The target was 4-hydroxy-4-methyl-2-oxoglutarate aldolase from a Gammaproteobacteria bacterium. Its binding site combined helical surface with neighboring loops and strands, mixing hydrophobic side chains with charged and polar ones. The binder was an antibody Fv, numbered here sequentially along each chain. All structures and binding changes described were computational predictions, not experimental observations.

Target sequence: MIKRFSTPDISDKYSDSLAINIQFRSYGKKDYFCGQVKTVQCPNDNSKVKEILSQDGSGKVLLVDGNGSSKVALLGDMIAKQAIENSWEGVIINGCVRDVEILKDLPLGIFAIGSCPVRSKKENKGTLGQPVEIGSILVDEGFWVYADESGVLVSKTKLETS

Starting antibody: VH: QVQLQQSGPELVRPGVSVKISCKGSGYTFTDFLIHWVKQSHAKSLEWIGVFMVEVDFANYNQKFKGRATMTVDKSSSTAYMELARLTSEDSAIYYCARGPKDKGKRFALDYWGQGTSVTVSS VL: DIVLTQSPASLAVSLGQRATISCRASESLLYDGKNRLNWFQQKPGQPPKLLISAASNLESGVPARFIGSGSGTDFSLNIHPVEEDDTAMYFCQQTYKKPLTFGGGTKLEIK

Folding the sequences together gives this model.
């Protein structure tokens, strides 16, 4: 369990931290989480999200650029459970999720822009590990993210949160 | 003090099912993974699957999917594995094993049950 | 599935000498700076016992004469000096990808 932190306090202390200017909603049981960034870009196809969350994610947060689409869900209960099995700290999705009644009870950080009941395609589209632009901020693998109910901050280096 | 106590030996005919129990004690049962492993008389080890007790989630080796069913009774701290449509190839020792909760070690099988011998005879 | 190939299948070693057991993986087990390989010891009539995690990390209560090494696809377990209590089967296991898989085992005997 990570020590409680405050993104407003982090923002006040670290002027180089950048806020992702997207109004995320918290869908998982954990409403605060942080970790080192892994990235996926995927338009309406969650094949790469499933792939990366099936790997060990200890200390990691997956940042998914779904281009803000509300046409499909990029994560549901089964992929979220796989992320928990693989020790992911959380997932931040510029896109939608589904199975929200199940997700709310899962011990995982899940931020997304909304929910959509429609399943995404599995046509192996998207890319892993490349920089993603979310909220006009370019975020690369190895950066750190800090998320709570006030928002999401990004930093190139790990920050002291106590 | 951590202990995984398995049910006793089974002698069965081909085509039936067997259900093996694994009772955990000396630790918080819901905080750990439970794995099931087959060891044949050739001494080879095969991973059957893992059950994540906290979220009631099973992940099966595809080789056993559709024949193996892993379940848990949280109130009795007992895991079960049922294997259906048995053949002589299923004669083996079946183990339950605990996966620690520590990140990066969730698949290190740190405590094992004593094993349950299953013999399938015609 | 990731195949783990152990060699030799059996090994007889004099008391006090070195035993070397190798494990080769069909693909690299190095992920995020860690080698996802474990070593187990199984004495007759007992369940397997975890000796080494992450290729080289000695588990609590395991004697320092057990040394795991290697990276990527090639790993070894060295036991030096070999003691009578070391008579057992030894297995490697990968934890990188599901299904989790084990090597075929190496039987160690004391001459």
């Amino acid at each position: 369990m990570i020590k409680r932190f405050s993104t407003p306090d982090i923002s006040d202390k670290y002027s180089d931290s950048l806020a992702i200017n997207i109004q995320f909603r918290s869908y998982g049981k954990k409403d605060y989480f942080c970790g080192q960034v892994k990235t996926v870009q995927c338009p309406n196809d969650n094949s790469k999200v499933k792939e990366i969350l099936s790997q060990d994610g200890s200390g990691k947060v997956l940042l998914v650029d779904g281009n803000g689409s509300s046409k499909v869900a990029l994560l549901g209960d089964m992929i979220a459970k796989q992320a928990i099995e693989n020790s992911w700290e959380g997932v931040i999705i510029n896109g939608c999720v589904r199975d929200v009644e199940i997700l709310k009870d899962l011990p995982l950080g899940i931020f997304a822009i909304g929910s959509c009941p429609v399943r995404s395609k599995k046509e192996n589209k998207g890319t892993l590990g490349q920089p993603v632009e979310i909220g006009s901020i370019l975020v690369d693998e190895g950066f750190w993210v800090y998320a709570d109910e006030s928002g999401v901050l990004v930093s190139k280096t790990k920050l002291e949160t106590s | 003090q951590v202990q995984l106590q398995q049910s006793g030996p089974e002698l069965v005919r081909p085509g039936v099912s067997v259900k093996i129990s694994c009772k955990g004690s000396g630790y918080t049962f819901t905080d750990f993974l439970i794995h099931w492993v087959k060891q044949s008389h050739a001494k080879s080890l095969e991973w059957i699957g893992v059950f994540m007790v906290e979220v009631d989630f099973a992940n099966y080796n595809q080789k056993f999917k559709g024949r193996a069913t892993m379940t848990v009774d949280k109130s009795s701290s007992t895991a079960y594995m049922e294997l259906a449509r048995l053949t002589s190839e299923d004669s083996a020792i079946y183990y339950c094993a605990r996966g620690p909760k520590d990140k990066g070690k969730r698949f290190a099988l740190d405590y094992w049950g004593q094993g349950t011998s299953v013999t399938v005879s015609s | 599935d990731i195949v783990l190939t152990q060699s030799p299948a059996s090994l007889a070693v004099s008391l006090g000498q070195r035993a070397t057991i190798s494990c080769r993986a069909s693909e690299s087990l190095l992920y995020d700076g860690k080698n996802r390989l474990n070593w187990f010891q199984q004495k007759p009539g007992q369940p397997p016992k975890l000796l080494i995690s992450a290729a080289s990390n000695l588990e609590s209560g395991v004697p320092a004469r057990f040394i795991g090494s290697g990276s990527g696809t090639d790993f070894s377990l060295n036991i030096h000096p070999v003691e009578e209590d070391d008579t057992a089967m030894y297995f490697c296991q990968q934890t990188y990808k599901k299904p989790l898989t084990f090597g075929g085992g190496t039987k160690l005997e004391i001459k």

Initially, heavy-chain CDR-H2 lay against target Met78, Lys81, Gln82, Ile84, Glu85, Leu106 and Pro107, while CDR-H3 reached Ser58 and Glu89. The light-chain loops met target Gln55, Asp56, Lys60, Glu85 and Asn86. Each variant was built on the best design so far, the baseline, and compared with it.

## Variant 1: Leucine in CDR-H2

Heavy-chain Val55Leu was predicted to bind more weakly. Valine had touched target Leu106 and Pro107, whereas leucine touched Ile84 and Pro107. Both are hydrophobic, so shape may have mattered more than polarity. Valine was retained.

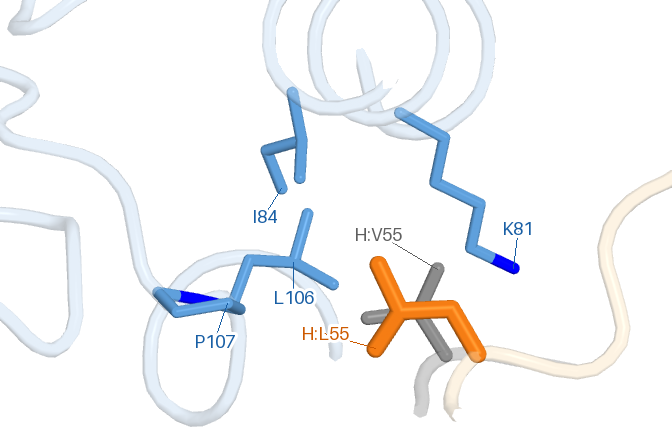
Heavy-chain Val55Leu, with the old side chain in gray, the new one in orange, and target Lys81, Ile84, Leu106 and Pro107 in blue. Each close-up shows one of several predicted models, with close polar atoms joined by dashes; the text goes by what most predictions agree on, which may be fewer bonds.

## Variant 2: Mutations across three loops

Heavy-chain Met52Leu/Asp102Thr with light-chain Tyr96Asn was predicted to bind more tightly and became the baseline. Leucine preserved methionine's packing against target Ile84 and Glu85, perhaps with less flexibility to surrender. Heavy-chain position 102 remained off the interface, and light-chain Asn96 newly grazed target Gln55. Heavy-chain Val55 and Lys103 also gained contact with target Lys81 and Ser87, respectively. No single mutation could be credited.

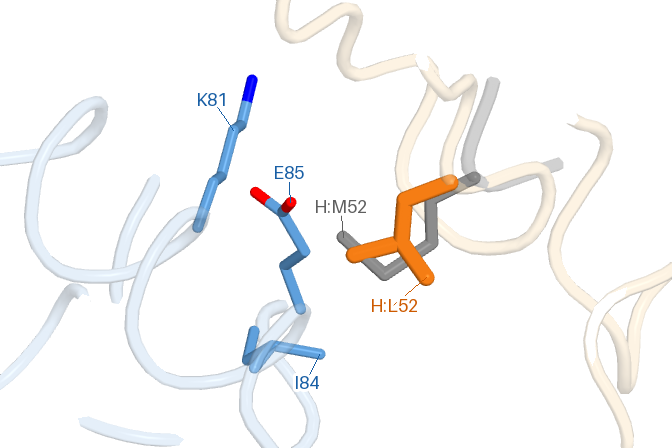
Heavy-chain Met52Leu beside target Lys81, Ile84 and Glu85.

## Variant 3: Arginine in CDR-H3

Heavy-chain Lys103Arg weakened predicted binding and was discarded. The salt bridge to target Glu89 survived, but packing moved from Ser87 to Ser58. Although light-chain Tyr31 gained a hydrogen bond to the target Asp56 backbone, heavy-chain Gly104 lost its backbone hydrogen bond to target Ser58. The bulkier arginine may have disturbed the loop.

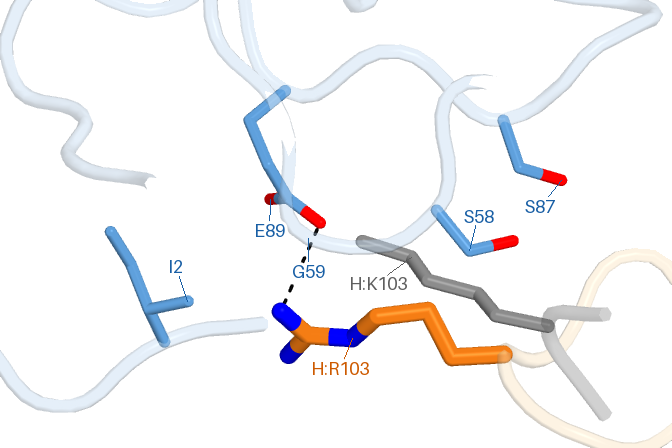
Heavy-chain Lys103Arg near target Ser58, Ser87 and Glu89.

## Variant 4: Heavy-chain positions 59, 106 and 107

With heavy-chain Asn59Phe/Arg106Lys/Phe107Met, the antibody was predicted to bind more weakly, so the baseline stood. Asn59 had hydrogen-bonded to target Glu85, which phenylalanine's ring cannot do; it lay against Met78, Lys81 and Gln82 instead. Heavy-chain positions 106 and 107 lost their faint contacts. The pose shifted, giving heavy-chain Thr102 hydrogen bonds but costing heavy-chain Leu52, Val55 and Phe57 some packing, plausibly a poor trade.

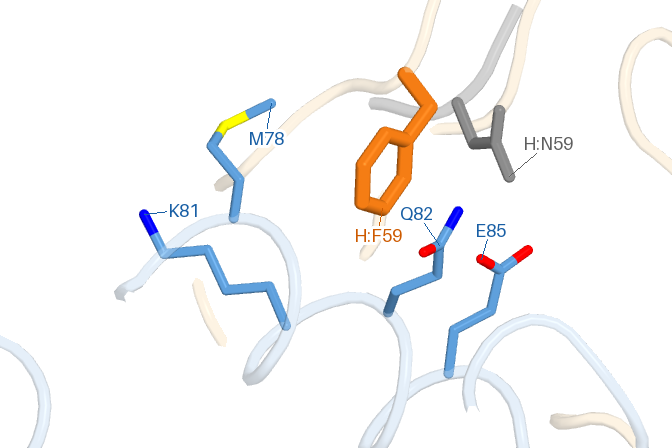
Heavy-chain Asn59Phe with target Met78, Lys81, Gln82 and Glu85.

## Variant 5: Isoleucine in CDR-H2

Heavy-chain Val55Ile was predicted to bind more tightly and was carried forward. Isoleucine kept contact with target Lys81 and Pro107 and exchanged Leu106 for Ile84. Leucine had also reached Ile84, so that contact alone was no explanation. Isoleucine may have fitted better by adding bulk while keeping valine's beta branch, although leucine had been tested on a different baseline.

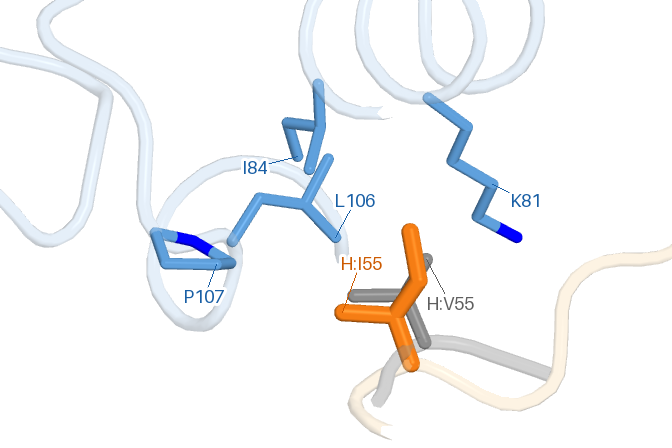
Heavy-chain Val55Ile among target Lys81, Ile84, Leu106 and Pro107.

## Variant 6: Glycine in CDR-L3

For light-chain Lys97Gly, the prediction was weaker binding, and lysine stayed. It had only brushed target Gln55, and glycine made no lasting contact. So small a loss explained little; greater loop flexibility may have contributed.

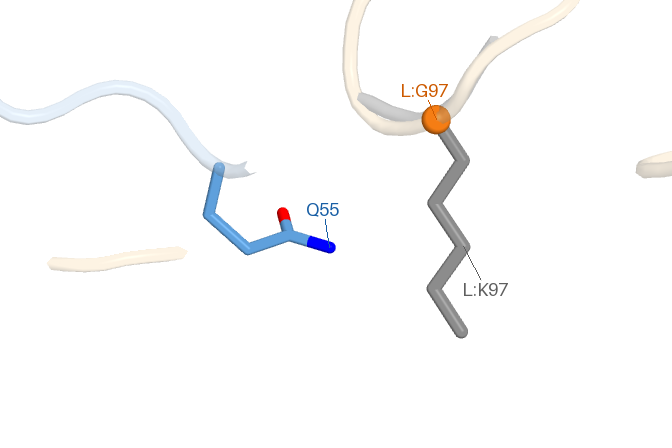
Light-chain Lys97Gly near target Gln55.

## Variant 7: Smaller side chains in both chains

Heavy-chain Leu52Ser/Arg106Lys with light-chain Tyr31Asn was predicted to bind more weakly and was rejected. Serine lost leucine's packing on target Ile84 and Glu85. In the current baseline, heavy-chain Arg106 formed a salt bridge to target Asp56 and a hydrogen bond to Asn86; lysine instead hydrogen-bonded to Ser87 and the Glu85 backbone. Light-chain Asn31 traded packing on target Gln55 for a hydrogen bond to Asp56. The pose moved, and light-chain Asp32 lost its salt bridge to target Lys60. The new contacts apparently did not compensate.

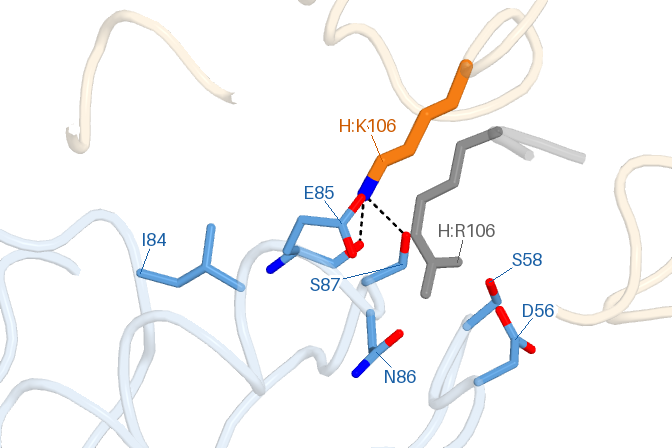
Heavy-chain Arg106Lys with target Asp56, Glu85, Asn86 and Ser87.

## Variant 8: CDR-H3 and CDR-L1

Heavy-chain Arg106Gln with light-chain Tyr31Ile/Asp32Trp was predicted to bind much more weakly and was not kept. Glutamine hydrogen-bonded to target Ser87 in place of arginine's links to Asp56 and Asn86, and isoleucine scarcely reached Gln55. Tryptophan packed broadly, including against target Lys38, Lys60 and Trp88, but could not reproduce aspartate's salt bridges to those lysines. Charge pairing probably mattered more here than added bulk.

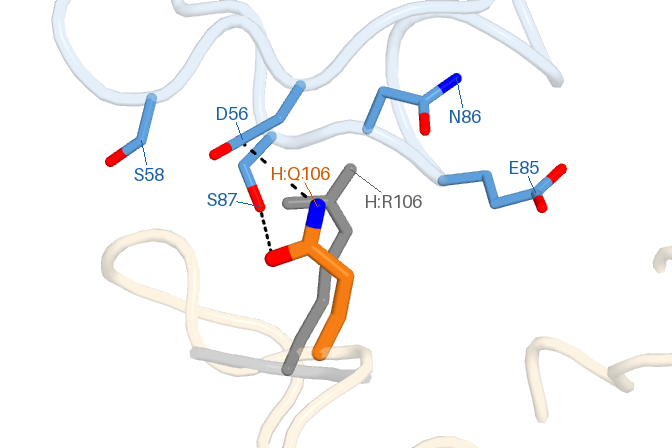
Heavy-chain Arg106Gln near target Asp56, Asn86 and Ser87.

## Variant 9: Heavy-chain position 100

Heavy-chain Pro100Leu gave weaker predicted binding, leaving the baseline unchanged. Neither residue held a contact with the target, and heavy-chain Val50 and Phe57 actually gained packing on target Glu85. The contacts did not explain the result, though proline may have helped shape CDR-H3.

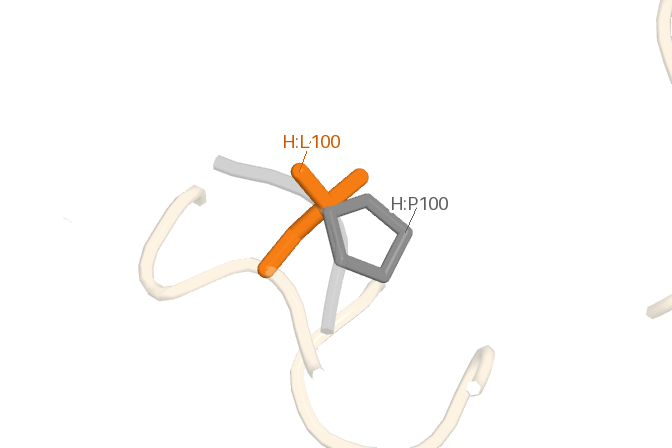
Heavy-chain Pro100Leu, with no target residue close enough to be drawn.

## Variant 10: Moving positive charges

Combining heavy-chain Leu52Lys with light-chain Arg36Tyr/Lys98Phe produced a variant predicted to bind far more weakly, and it was dropped. Heavy-chain Lys52 hydrogen-bonded to target Ser87 and the Glu85 backbone but lost Ile84. Light-chain Tyr36 still touched target Asp56, without arginine's salt bridge. Light-chain Phe98 merely rested on target Glu85 and Asn86, where lysine had made a salt bridge and a hydrogen bond. The pose shifted, pulling heavy-chain Ile55 off target Lys81 and Ile84. Both hydrophobic and charged anchoring appeared to suffer, but the mutations' separate effects were unresolved.

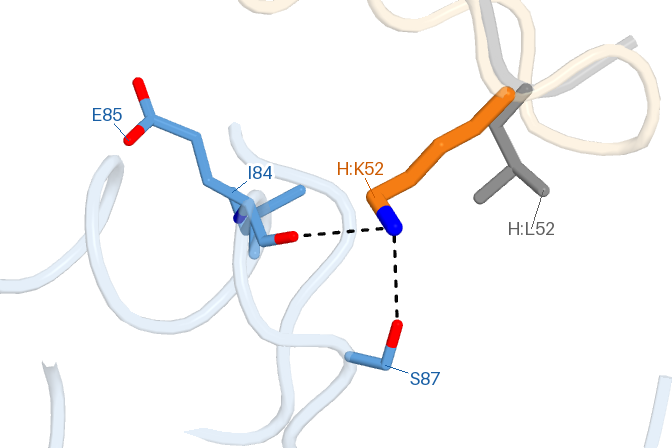
Heavy-chain Leu52Lys near target Ile84, Glu85 and Ser87, with the old binder laid onto the new pose.

## Variant 11: Asparagines and an isoleucine

Predicted binding was much weaker for heavy-chain Gly104Asn/Phe107Ile with light-chain Asp32Asn, which was set aside. Heavy-chain position 104 lost its marginal contacts with target Asp56 and Ser58, and position 107 left Glu85. Light-chain Asn32, similar in size to aspartate but neutral, lost the salt bridges to target Lys38 and Lys60. Light-chain Tyr31 and Arg36 also lost packing, suggesting that CDR-L1 had loosened.

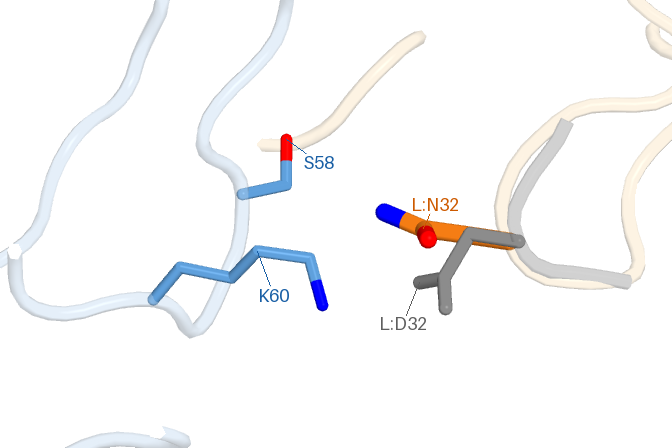
Light-chain Asp32Asn near target Ser58 and Lys60, with the old binder laid onto the new pose.

## Variant 12: CDR-H2 and CDR-L1

Heavy-chain Val50Phe/Leu52Gln with light-chain Asp32Gly was predicted to bind far more weakly and was abandoned. No reliable binding arrangement emerged, so its contacts were unknown. Possible causes included crowding near target Glu85, a polar glutamine replacing leucine against target Ile84, and loss of the charge facing target Lys38 and Lys60.

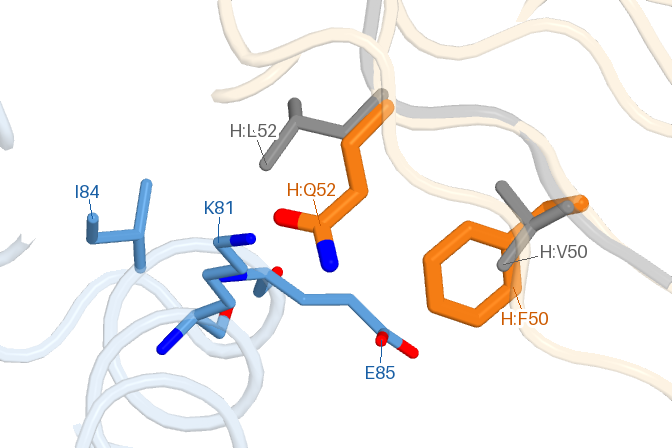
Heavy-chain Val50Phe/Leu52Gln near target Lys81, Ile84 and Glu85, with the variant laid onto the earlier design's pose.

## Variant 13: CDR-H1 and CDR-H3

Heavy-chain Phe32Tyr/Lys103Arg/Phe107Gly was predicted to bind more weakly and was not adopted. Position 32 stayed clear of the target. Arg103 made a backbone hydrogen bond to target Ser58 instead of lysine's salt bridge to Glu89, and glycine removed the ring lying against target Glu85. New contacts from heavy-chain Val50, Phe57 and Lys101 seemingly fell short of offsetting these losses.

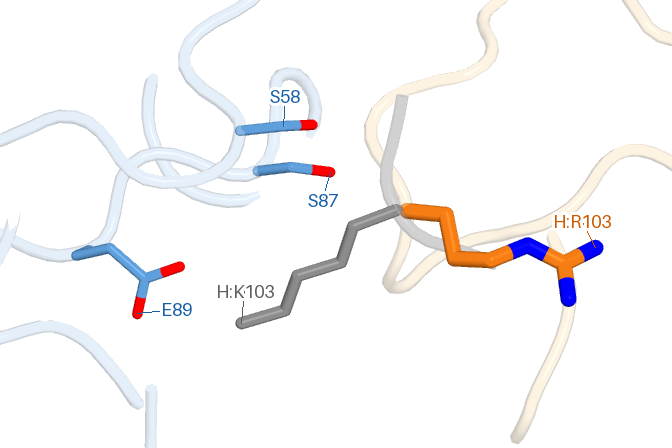
Heavy-chain Lys103Arg beside target Ser58, Ser87 and Glu89.

## Variant 14: Positions 101, 109 and 36

Heavy-chain Lys101Arg/Leu109Met with light-chain Arg36Tyr was predicted to bind more tightly and became the baseline. Heavy-chain Arg101 newly skimmed target Ile84 and Ser87, while position 109 remained out of contact. Light-chain Tyr36 kept the packing on target Asp56 and replaced the salt bridge with a hydrogen bond.

Heavy-chain Glu54, Phe57 and Arg106 gained contacts with target Pro107, Glu85 and the Ser54 backbone, respectively. These may have outweighed the lost links from heavy-chain Lys103 to target Glu89 and from light-chain Lys98 to target Asn86. Tyr36 had also appeared in variant 10, so its effect could not be separated from its companions.

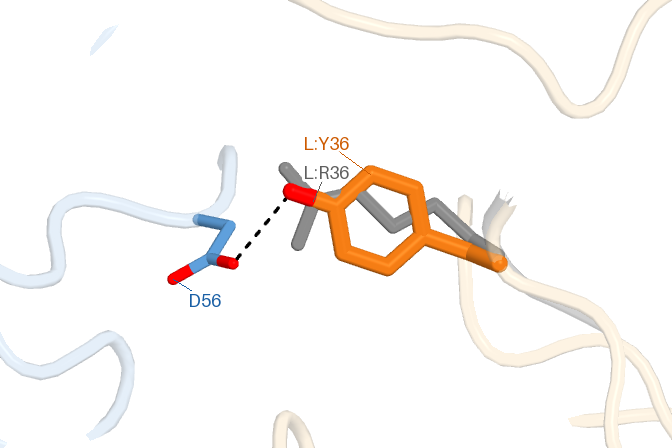
Light-chain Arg36Tyr beside target Asp56.

## What the predictions favored

Variant 14 was the best design overall, with a confidently modelled interface, and was predicted to bind much more tightly than the starting antibody. It carried heavy-chain Met52Leu/Val55Ile/Lys101Arg/Asp102Thr/Leu109Met and light-chain Arg36Tyr/Tyr96Asn.

Final antibody: VH: QVQLQQSGPELVRPGVSVKISCKGSGYTFTDFLIHWVKQSHAKSLEWIGVFLVEIDFANYNQKFKGRATMTVDKSSSTAYMELARLTSEDSAIYYCARGPRTKGKRFAMDYWGQGTSVTVSS VL: DIVLTQSPASLAVSLGQRATISCRASESLLYDGKNYLNWFQQKPGQPPKLLISAASNLESGVPARFIGSGSGTDFSLNIHPVEEDDTAMYFCQQTNKKPLTFGGGTKLEIK

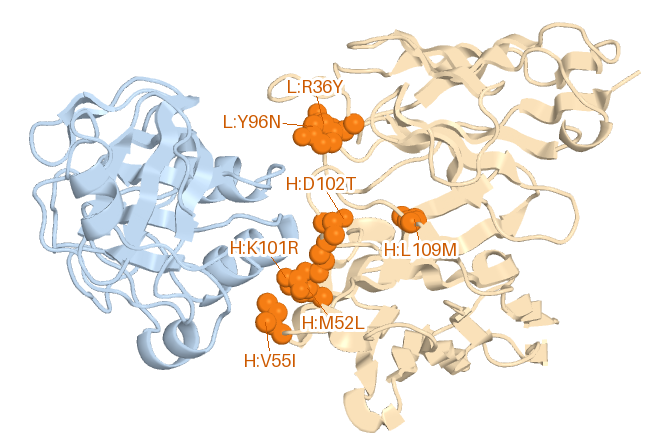
The final complex, with the target in pale blue, the binder in pale orange, and side chains differing from the start as orange spheres.

The predictions favored a hydrophobic CDR-H2 surface, with heavy-chain Leu52, Ile55 and Phe57 covering target Met78, Lys81, Gln82, Ile84 and Pro107. Isoleucine at position 55 was the only improvement traced to a single mutation. Target Glu85 was best surrounded by a hydrogen-bond donor at heavy-chain 59, an aromatic ring at heavy-chain 107 and a positive charge at light-chain 98. Nearer the target's Asp56 loop, the favored designs used heavy-chain Arg106 to span Ser54 to Asp56 and Asn86, light-chain Tyr31 against Gln55, light-chain Tyr36 hydrogen-bonding to Asp56, and negatively charged light-chain Asp32 facing Lys38 and Lys60.

Mutations to avoid, each disfavored alone, were heavy-chain Val55Leu, Pro100Leu and Lys103Arg and light-chain Lys97Gly. On the less direct evidence of combined mutations, the predictions also disfavored polar residues at heavy-chain 52, replacing heavy-chain Arg106 or Phe107, and removing the negative charge at light-chain 32.